An arginine in a loop between a helix and a strand is the most distinctive residue of this site on a bacterial DUF1330 domain-containing protein. The binder is an antibody Fv. Nothing here has been tested at the bench, and all structures and changes in binding come from computation.

Target sequence: MTAYMITYLDVTDQEAFDAYRKAAIPSLEPYRVSSLVVDGRFEVLEGMVRPKSIVILEFESMEHAKQWYESSEYAPAIPMRQQAAESSVILVEGVSDTA

Starting binder: VH: QVQLVQSGAEVKKPGSSVKVSCKASGGLTKRDSISWVRQAPGQGLEWMGWIMLIWDYANYAQKFQGRVIITADESSNTAYMELNSLKSEDTAVYYCAKHLRNEKTNEIFDRILGLAIWGQGTMVTVSS VL: DIVLTQTPLSLPVSLGDQASISCRSSQSLVDSYGDTYLHWYLQKPGQSPKLLIYKVSNRASGVPDRFSGSGSGTDFTLKISRVEAEDLGVYFCSQMKPFPPATFGAGTKLELK

This is the structural model for those sequences.
């Protein structure tokens, strides 16, 4: 089952966020990750949530996404992201059809 | 047809900087990545670094870290490579090259399928 | 960094010959998904390199079927079934995983006898 990692970001320190990206992006290399949305333009159609930026990554499974998130390559970048941005990171299982 | 057209040849003194431009006639989008590769006279190819436009992410070979800056401007469809603190050993032809993409996937690292489209090259000569 | 060793460095041929160029990697290039990002380029005299083969055996757009690539692990081969005048130049192998950096072989010059 594919999995989607949805991140809401509000970057508060751009230089620190750039350093985070330099650490984070290479850590994705072993996991065949697709970038579906990267800071794409969005509109709030209803509701009170007002994110500044949205990133959506597709992983081949919930298990692979968790392995990446907890990996020795990515885990040290988490405090870098948190220092550079306010963020919410949500992992959700998709619907797959093996027909 | 996509073509990459680079700025003209440059002659520089040691210690100075050069900025080479690379304009994509078919345009640059967020899904593109550009590498810079150089070739010293009579020598082979040496990868210098790249930029992945979707992430605004540039990375450089360790040899060039701290001396090279690679950027892109989507509004002008142009990528740039700036090399600072030039030495005589930096005399080379500098190429920009657009990464091959699999149009049927959005994988971040599908951009490693090779360098499909190359600019004509820019000769940079560093002499005292 | 990955070292790619090409042999021969010079390959004299007659038109119509079969040509074979070898590329050996300092370590296995197979990734965890079973893919190998080993590519071949041709640089004709006075020109920029052009992509011929990507991922070991896939021909780039517009590349004639007389070009074929093969190999696995550390040993790779580019073959030209019948050399034509337009095939003369320097052939480079290159790897892009591990990446960065990309690395290149030293080149093999395909030239007329």
């Amino acid at each position: 089952m594919t999995a989607y990692m949805i991140t809401y970001l509000d970057v508060t320190d751009q230089e620190a966020f750039d350093a985070y990206r330099k650490a984070a992006i290479p850590s994705l290399e072993p996991y065949r990750v697709s970038s579906l949305v990267v800071d794409g333009r969005f509109e709030v159609l209803e509701g009170m949530v007002r994110p500044k930026s949205i990133v959506i990554l597709e992983f081949e499974s919930m298990e692979h996404a968790k392995q990446w998130y907890e990996s020795s390559e990515y885990a040290p970048a988490i405090p870098m992201r948190q220092q550079a941005a306010e963020s919410s990171v949500i992992l959700v299982e998709g619907v797959s059809d093996t027909a | 047809q996509v073509q990459l057209v680079q700025s003209g040849a440059e002659v520089k003194k040691p210690g100075s900087s050069v900025k080479v431009s690379c304009k994509a006639s078919g345009g640059l989008t967020k899904r593109d990545s550009i590498s810079w590769v150089r070739q010293a006279p009579g020598q082979g190819l040496e990868w210098m670094g790249w930029i992945m436009l979707i992430w605004d992410y540039a990375n450089y070979a360790q040899k060039f870290q701290g001396r090279v800056i690679i950027t892109a401007d989507e509004s002008s469809n142009t990528a740039y490579m700036e090399l600072n603190s030039l030495k005589s050993e930096d005399t080379a032809v500098y190429y920009c090259a657009k990464h091959l993409r699999n149009e049927k996937t959005n994988e971040i690292f599908d951009r490693i399928l090779g360098l499909a489209i190359w600019g004509q090259g820019t000769m940079v000569t560093v002499s005292s | 960094d990955i070292v790619l060793t090409q042999t021969p460095l010079s390959l004299p041929v007659s038109l119509g010959d079969q040509a074979s160029i070898s590329c050996r990697s300092s370590q296995s290039l197979v990734d965890s998904y079973g893919d190998t990002y080993l590519h071949w380029y041709l640089q004709k005299p006075g020109q920029s390199p052009k992509l011929l083969i990507y991922k070991v055996s896939n021909r780039a757009s517009g590349v004639p079927d007389r070009f074929s690539g093969s190999g696995s692990g550390t040993d790779f081969t580019l073959k030209i079934s019948r050399v034509e005048a337009e095939d003369l130049g320097v052939y480079f192998c290159s790897q892009m995983k591990p990446f960065p950096p990309a690395t290149f072989g030293a080149g093999t010059k395909l030239e007329l006898k």

Heavy- and light-chain residues carry the prefixes H: and L: and are numbered sequentially along each chain, not by an antibody scheme. Unprefixed residues belong to the target. The arginine is R32, preceded by a helical stretch bearing R21, K22, I25, P26, L28 and E29, and followed by strand residues S34, S35 and V38. Each mutant is compared with the parent, the best design up to that point.

The first mutant combines W to F at position H:55 (CDR-H2) with E to Y at H:107 (CDR-H3), and its predicted binding is, in a word, better. H:F55 keeps the tryptophan's backbone hydrogen bond to R21 and its contacts with I25 and V38, but no longer reaches S35, V55 or L57. H:Y107 lies against R32, as the glutamate did, and offers an aromatic face that may suit the arginine. H:M52 gains contact with I25, while L:Y33 loses a hydrogen bond to E60. Neither mutation can be credited alone, and both carry forward in the new parent.

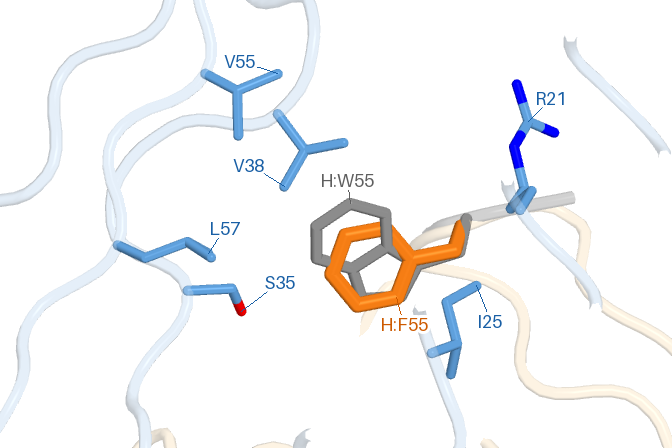
W to F at H:55 among R21, I25, S35, V38, V55 and L57, with the old side chain gray, the new one orange and target residues blue. Only one of the repeated predictions is pictured each time, with dashes for its possible hydrogen bonds; the text counts only contacts that most of the models share.

N to Y at position H:106, together with Y to F at H:107, likely disfavors complex formation. H:N106 only grazes V33, S34 and S35 in the parent, whereas H:Y106 forms a backbone-to-backbone hydrogen bond with S35. H:F107 stays against R32 and adds S34, and L:Y33 regains its bond to E60. These gains do not explain the decline, and the parent is retained.

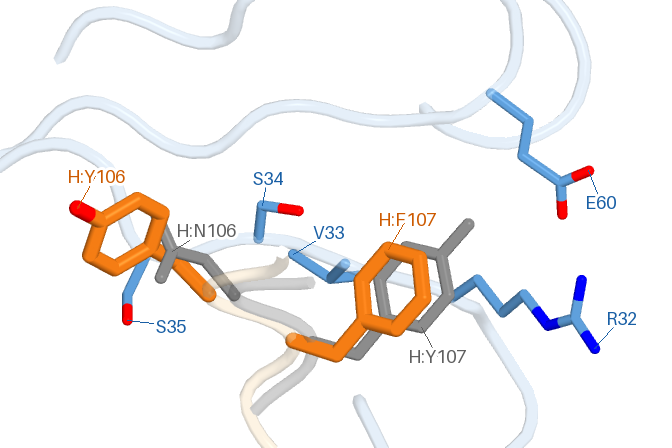
N to Y at H:106 and Y to F at H:107, near R32, V33, S34 and S35.

With P to T at position L:98 (CDR-L3), the mutant roughly matches the parent in predicted binding. Neither residue touches the target consistently, which may explain the tolerance. The contact between H:M52 and I25 disappears at no evident cost. The mutation is not adopted.

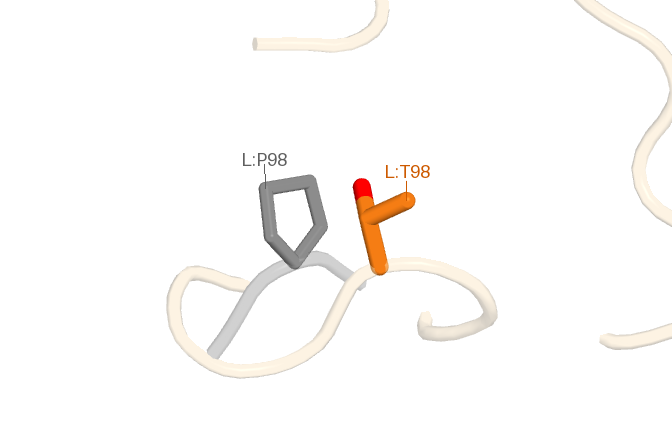
P to T at L:98, with no target residue near enough to be drawn.

I to Y at position H:54 (CDR-H2) leaves the antibody a far weaker binder in the prediction. The isoleucine rests against V38, while the tyrosine touches both V38 and S35, and H:M52 again leaves I25. The contacts do not account for so large a drop. One possibility is that a bulky ring fits poorly against the strand where a compact aliphatic group sits well. H:I54 stays.

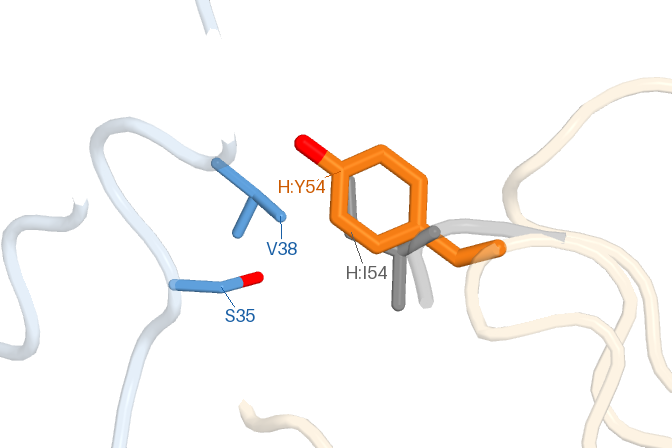
I to Y at H:54, beside S35 and V38.

For F to I at both H:109 (CDR-H3) and L:99 (CDR-L3), computed affinity goes down. H:F109 spans I25, L28 and E29, but the isoleucine reaches only E29. L:I99 touches P26, where L:F99 merely brushed E29. In addition, L:D35 loses its salt bridge with R32, L:Y33 loses contact with E60, and L:D31 approaches the like-charged E29. Lost hydrophobic cover on the helix is a plausible cause, though the paired mutations cannot be separated. Both are discarded.

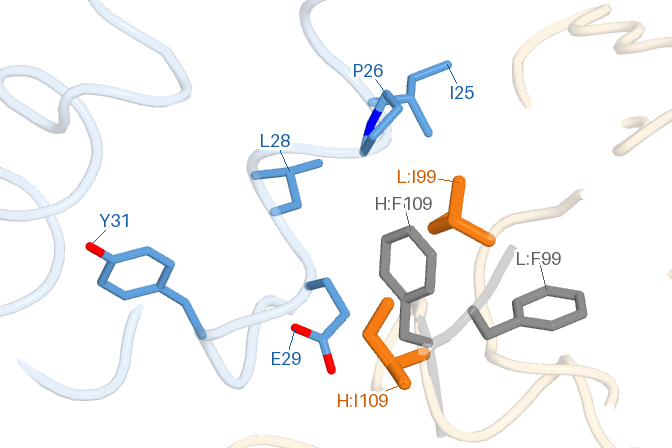
F to I at H:109 and L:99, near I25, P26, L28, E29 and Y31.

The modelled result of Y to L at position H:107 with F to E at H:109 can be summed up as worse. H:L107 still touches R32, but H:E109 gives up the ring's packing and places a negative charge near E29. H:N106 gains a backbone hydrogen bond to S35, while the L:Y33 bond to the R32 backbone and the H:M52 contact are lost. Charge repulsion in place of nonpolar packing is the likeliest explanation. The parent is unchanged.

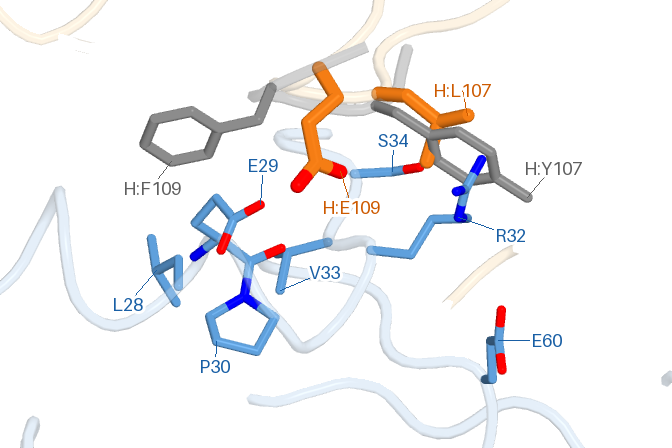
Y to L at H:107 and F to E at H:109, with L28, E29, R32 and V33 among the residues shown.

F to R at position H:55 is expected to work against complex formation. The arginine preserves the backbone bond to R21 and the contact with I25, but loses V38. H:I54 also separates from V38, H:Y57 from K22 and H:M52 from I25, and new backbone bonds from H:D56 to R21 and H:N106 to S34 do not compensate. A flexible, charged side chain appears to fill the nonpolar space between helix and strand less well than a ring. H:F55 is kept.

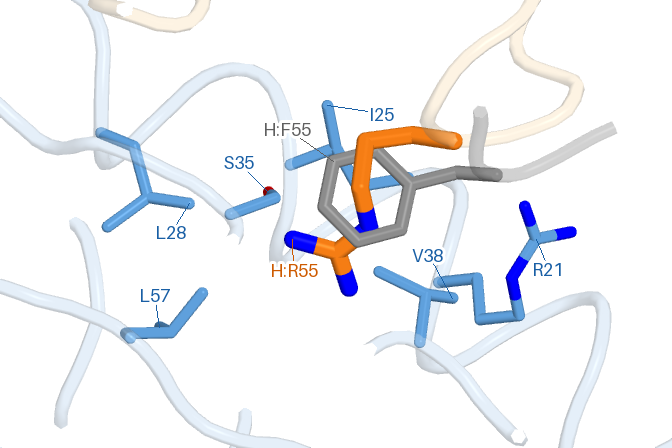
F to R at H:55, among R21, I25, S35, V38 and L57.

The mutant carrying V in place of F at position H:109 underperforms the parent in the calculation. Valine loses I25 and L28 and only just reaches E29, and the H:M52 contact is also absent. As a single mutation, it shows that the phenylalanine matters in its own right. Hydrophobicity alone seems insufficient without the size to reach the helix. The phenylalanine remains.

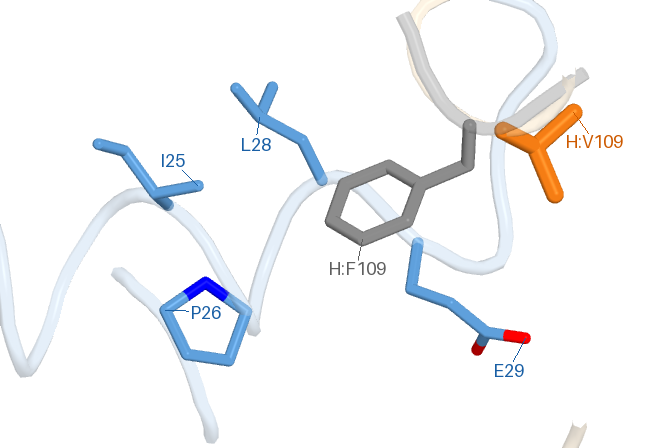
F to V at H:109, facing I25, P26, L28 and E29.

F to R at position H:109 with Y to E at L:33 (CDR-L1) yields a binder predicted to be weaker. H:R109 leaves the helix patch, hydrogen bonds to the P30 backbone and lies against the like-charged R32. L:E33 forms a salt bridge with R32, replacing the tyrosine's contacts with Y31, R32 and E60 and its bond to the R32 backbone. H:Y107 gains V33, but H:I108 loses its packing against V33 and S35, and H:M52 leaves I25. The new polar interactions apparently cannot repay the lost packing, and neither mutation is retained.

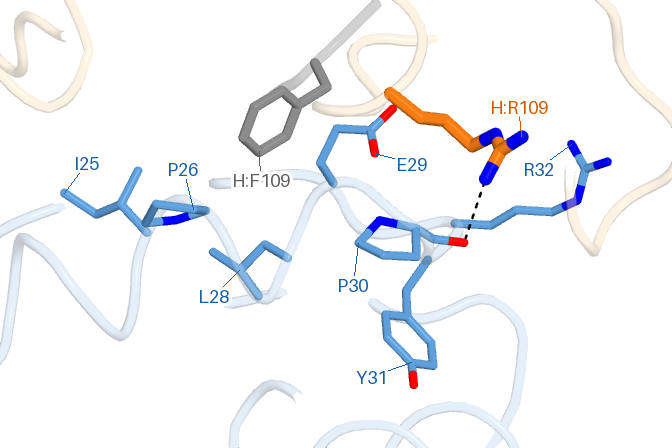
F to R at H:109, alongside I25, L28, E29, P30 and R32.

With I to V at position H:108 (CDR-H3) and Y to F at L:33, computed affinity is about flat. H:V108 preserves the backbone-to-backbone bond with V33 and the contacts with V33 and S35. L:F33 cannot hydrogen bond to the R32 backbone, but still covers Y31, R32 and E60 and adds H64. The ring thus seems more important than its hydroxyl, although opposing effects could cancel. The parent stands.

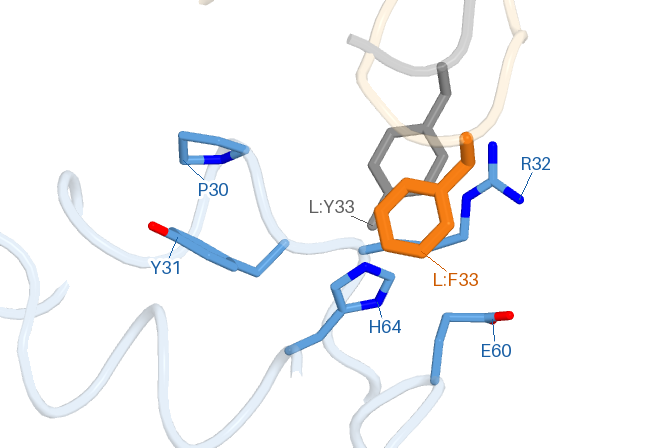
Y to F at L:33, near P30, Y31, R32, E60 and H64.

Y to P at position H:57 (CDR-H2), paired with I to V at H:108, comes out worse in the model. The tyrosine lies across K22, I25 and P26, whereas the proline touches only D18. H:V108 keeps its bond and contact with V33 but loses S35. Since this valine was tolerated in the previous mutant, the proline is the more probable cause, removing a ring and constraining the loop. The pair is dropped.

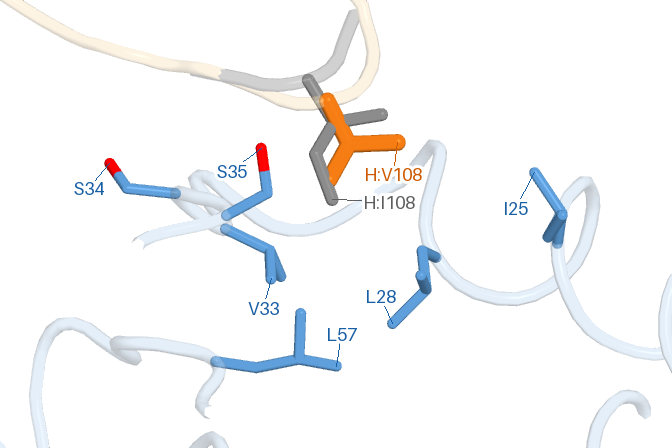
I to V at H:108, beside V33, S34, S35 and L57.

P to D at position L:101 (CDR-L3) likely favors complex formation. Neither residue has a persistent contact with the target, but neighbors move in: L:P98 now meets E29, and L:F99 lies against P26 and E29. The H:M52 contact with I25 is lost. The benefit is presumably indirect, with removal of the proline letting the loop settle against the helix. This mutant becomes the parent.

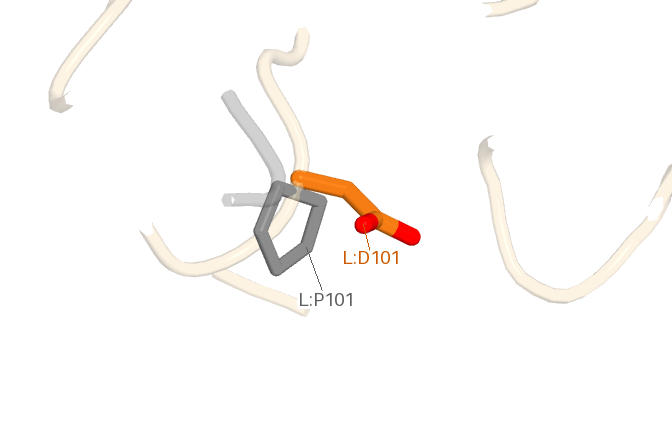
P to D at L:101, where no target residue lies close enough to appear.

With Y to D at position H:57 and Y to H at H:107, the mutant falls behind the new parent in predicted binding. H:D57 forms a salt bridge with K22 and still touches I25, but loses P26. H:H107 remains against R32, while L:F99 loses E29. A probably exposed salt bridge may be worth less than the tyrosine's broad packing, though the histidine could also contribute. Neither mutation carries forward.

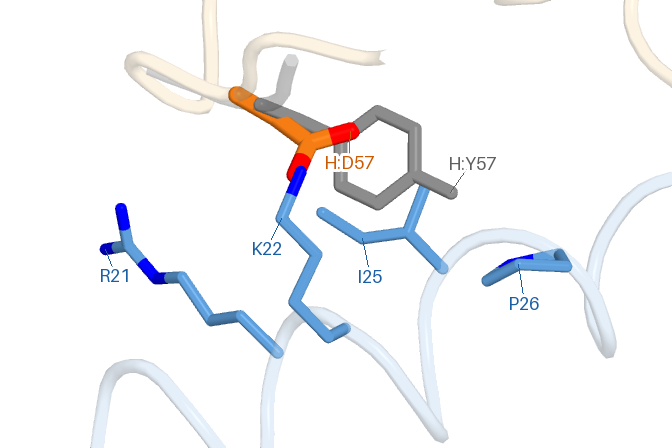
Y to D at H:57, facing R21, K22, I25 and P26.

P to L at position L:98 makes the antibody a weaker binder by prediction. In this parent the proline touches E29, and the leucine makes no lasting target contact. Threonine was neutral here when the proline did not engage the target, so the cost may reflect the newly seated loop, the larger side chain or both. L:P98 is kept.

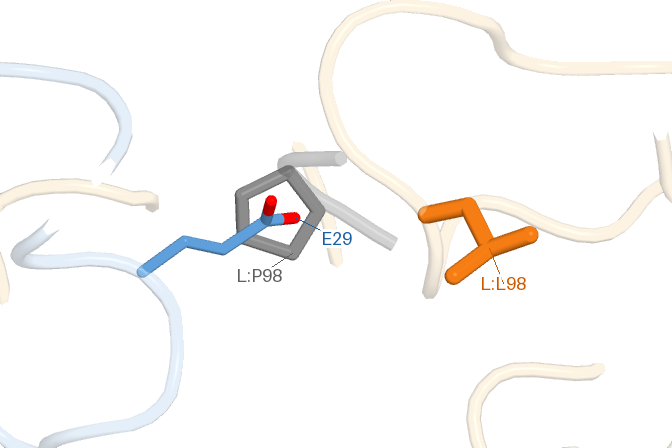
P to L at L:98 near E29, with the old binder overlaid on the new pose.

For Y to H at position H:57, expected affinity is down. Histidine keeps K22 and I25 but loses P26, as did the proline and aspartate at this position. This single mutation suggests that the larger, less polar tyrosine ring is needed to cover the helix as far as P26. The tyrosine is retained.

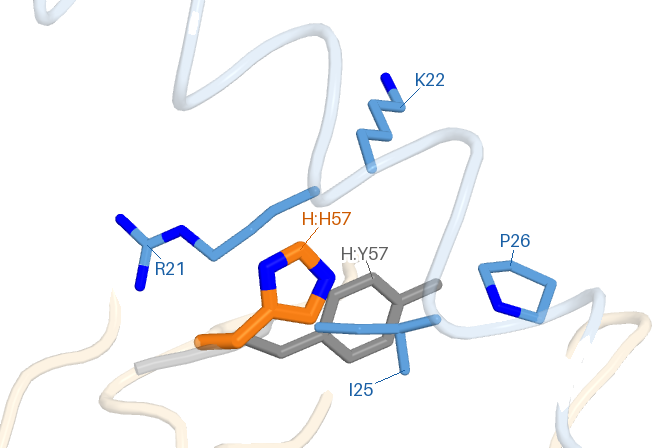
Y to H at H:57, next to R21, K22, I25 and P26.

The best design carries W to F at H:55, E to Y at H:107 and P to D at L:101. It is predicted to bind far better than the starting antibody, with moderate confidence in the modelled interface, where H:R31 and H:R111 also hydrogen bond to S35.

Final binder: VH: QVQLVQSGAEVKKPGSSVKVSCKASGGLTKRDSISWVRQAPGQGLEWMGWIMLIFDYANYAQKFQGRVIITADESSNTAYMELNSLKSEDTAVYYCAKHLRNEKTNYIFDRILGLAIWGQGTMVTVSS VL: DIVLTQTPLSLPVSLGDQASISCRSSQSLVDSYGDTYLHWYLQKPGQSPKLLIYKVSNRASGVPDRFSGSGSGTDFTLKISRVEAEDLGVYFCSQMKPFPDATFGAGTKLELK

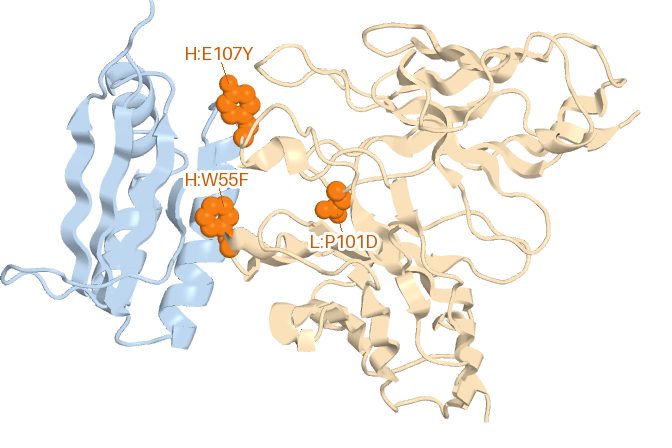
The final complex, with the target pale blue, the binder pale orange and side chains that differ from the start as orange spheres.

The predictions favor aromatic cover for the helix around I25: phenylalanine at H:109 over I25, L28 and E29, tyrosine at H:57 across K22, I25 and P26, and phenylalanine at H:55 bridging I25 and V38. They favor a compact aliphatic residue at H:54 against V38, and accept isoleucine or probably valine at H:108, whose backbone pairs with V33. Around R32, the preferred design has tyrosine at H:107 and a ring at L:33 whose hydroxyl appears dispensable. In CDR-L3, aspartate at L:101 is favored, apparently because it lets L:P98 and L:F99 reach the helix. The changes to avoid are a bulky ring at H:54, smaller or charged residues at H:57 and H:109, arginine at H:55, and leucine at L:98. In these models, new salt bridges and hydrogen bonds do not make up for lost aromatic packing.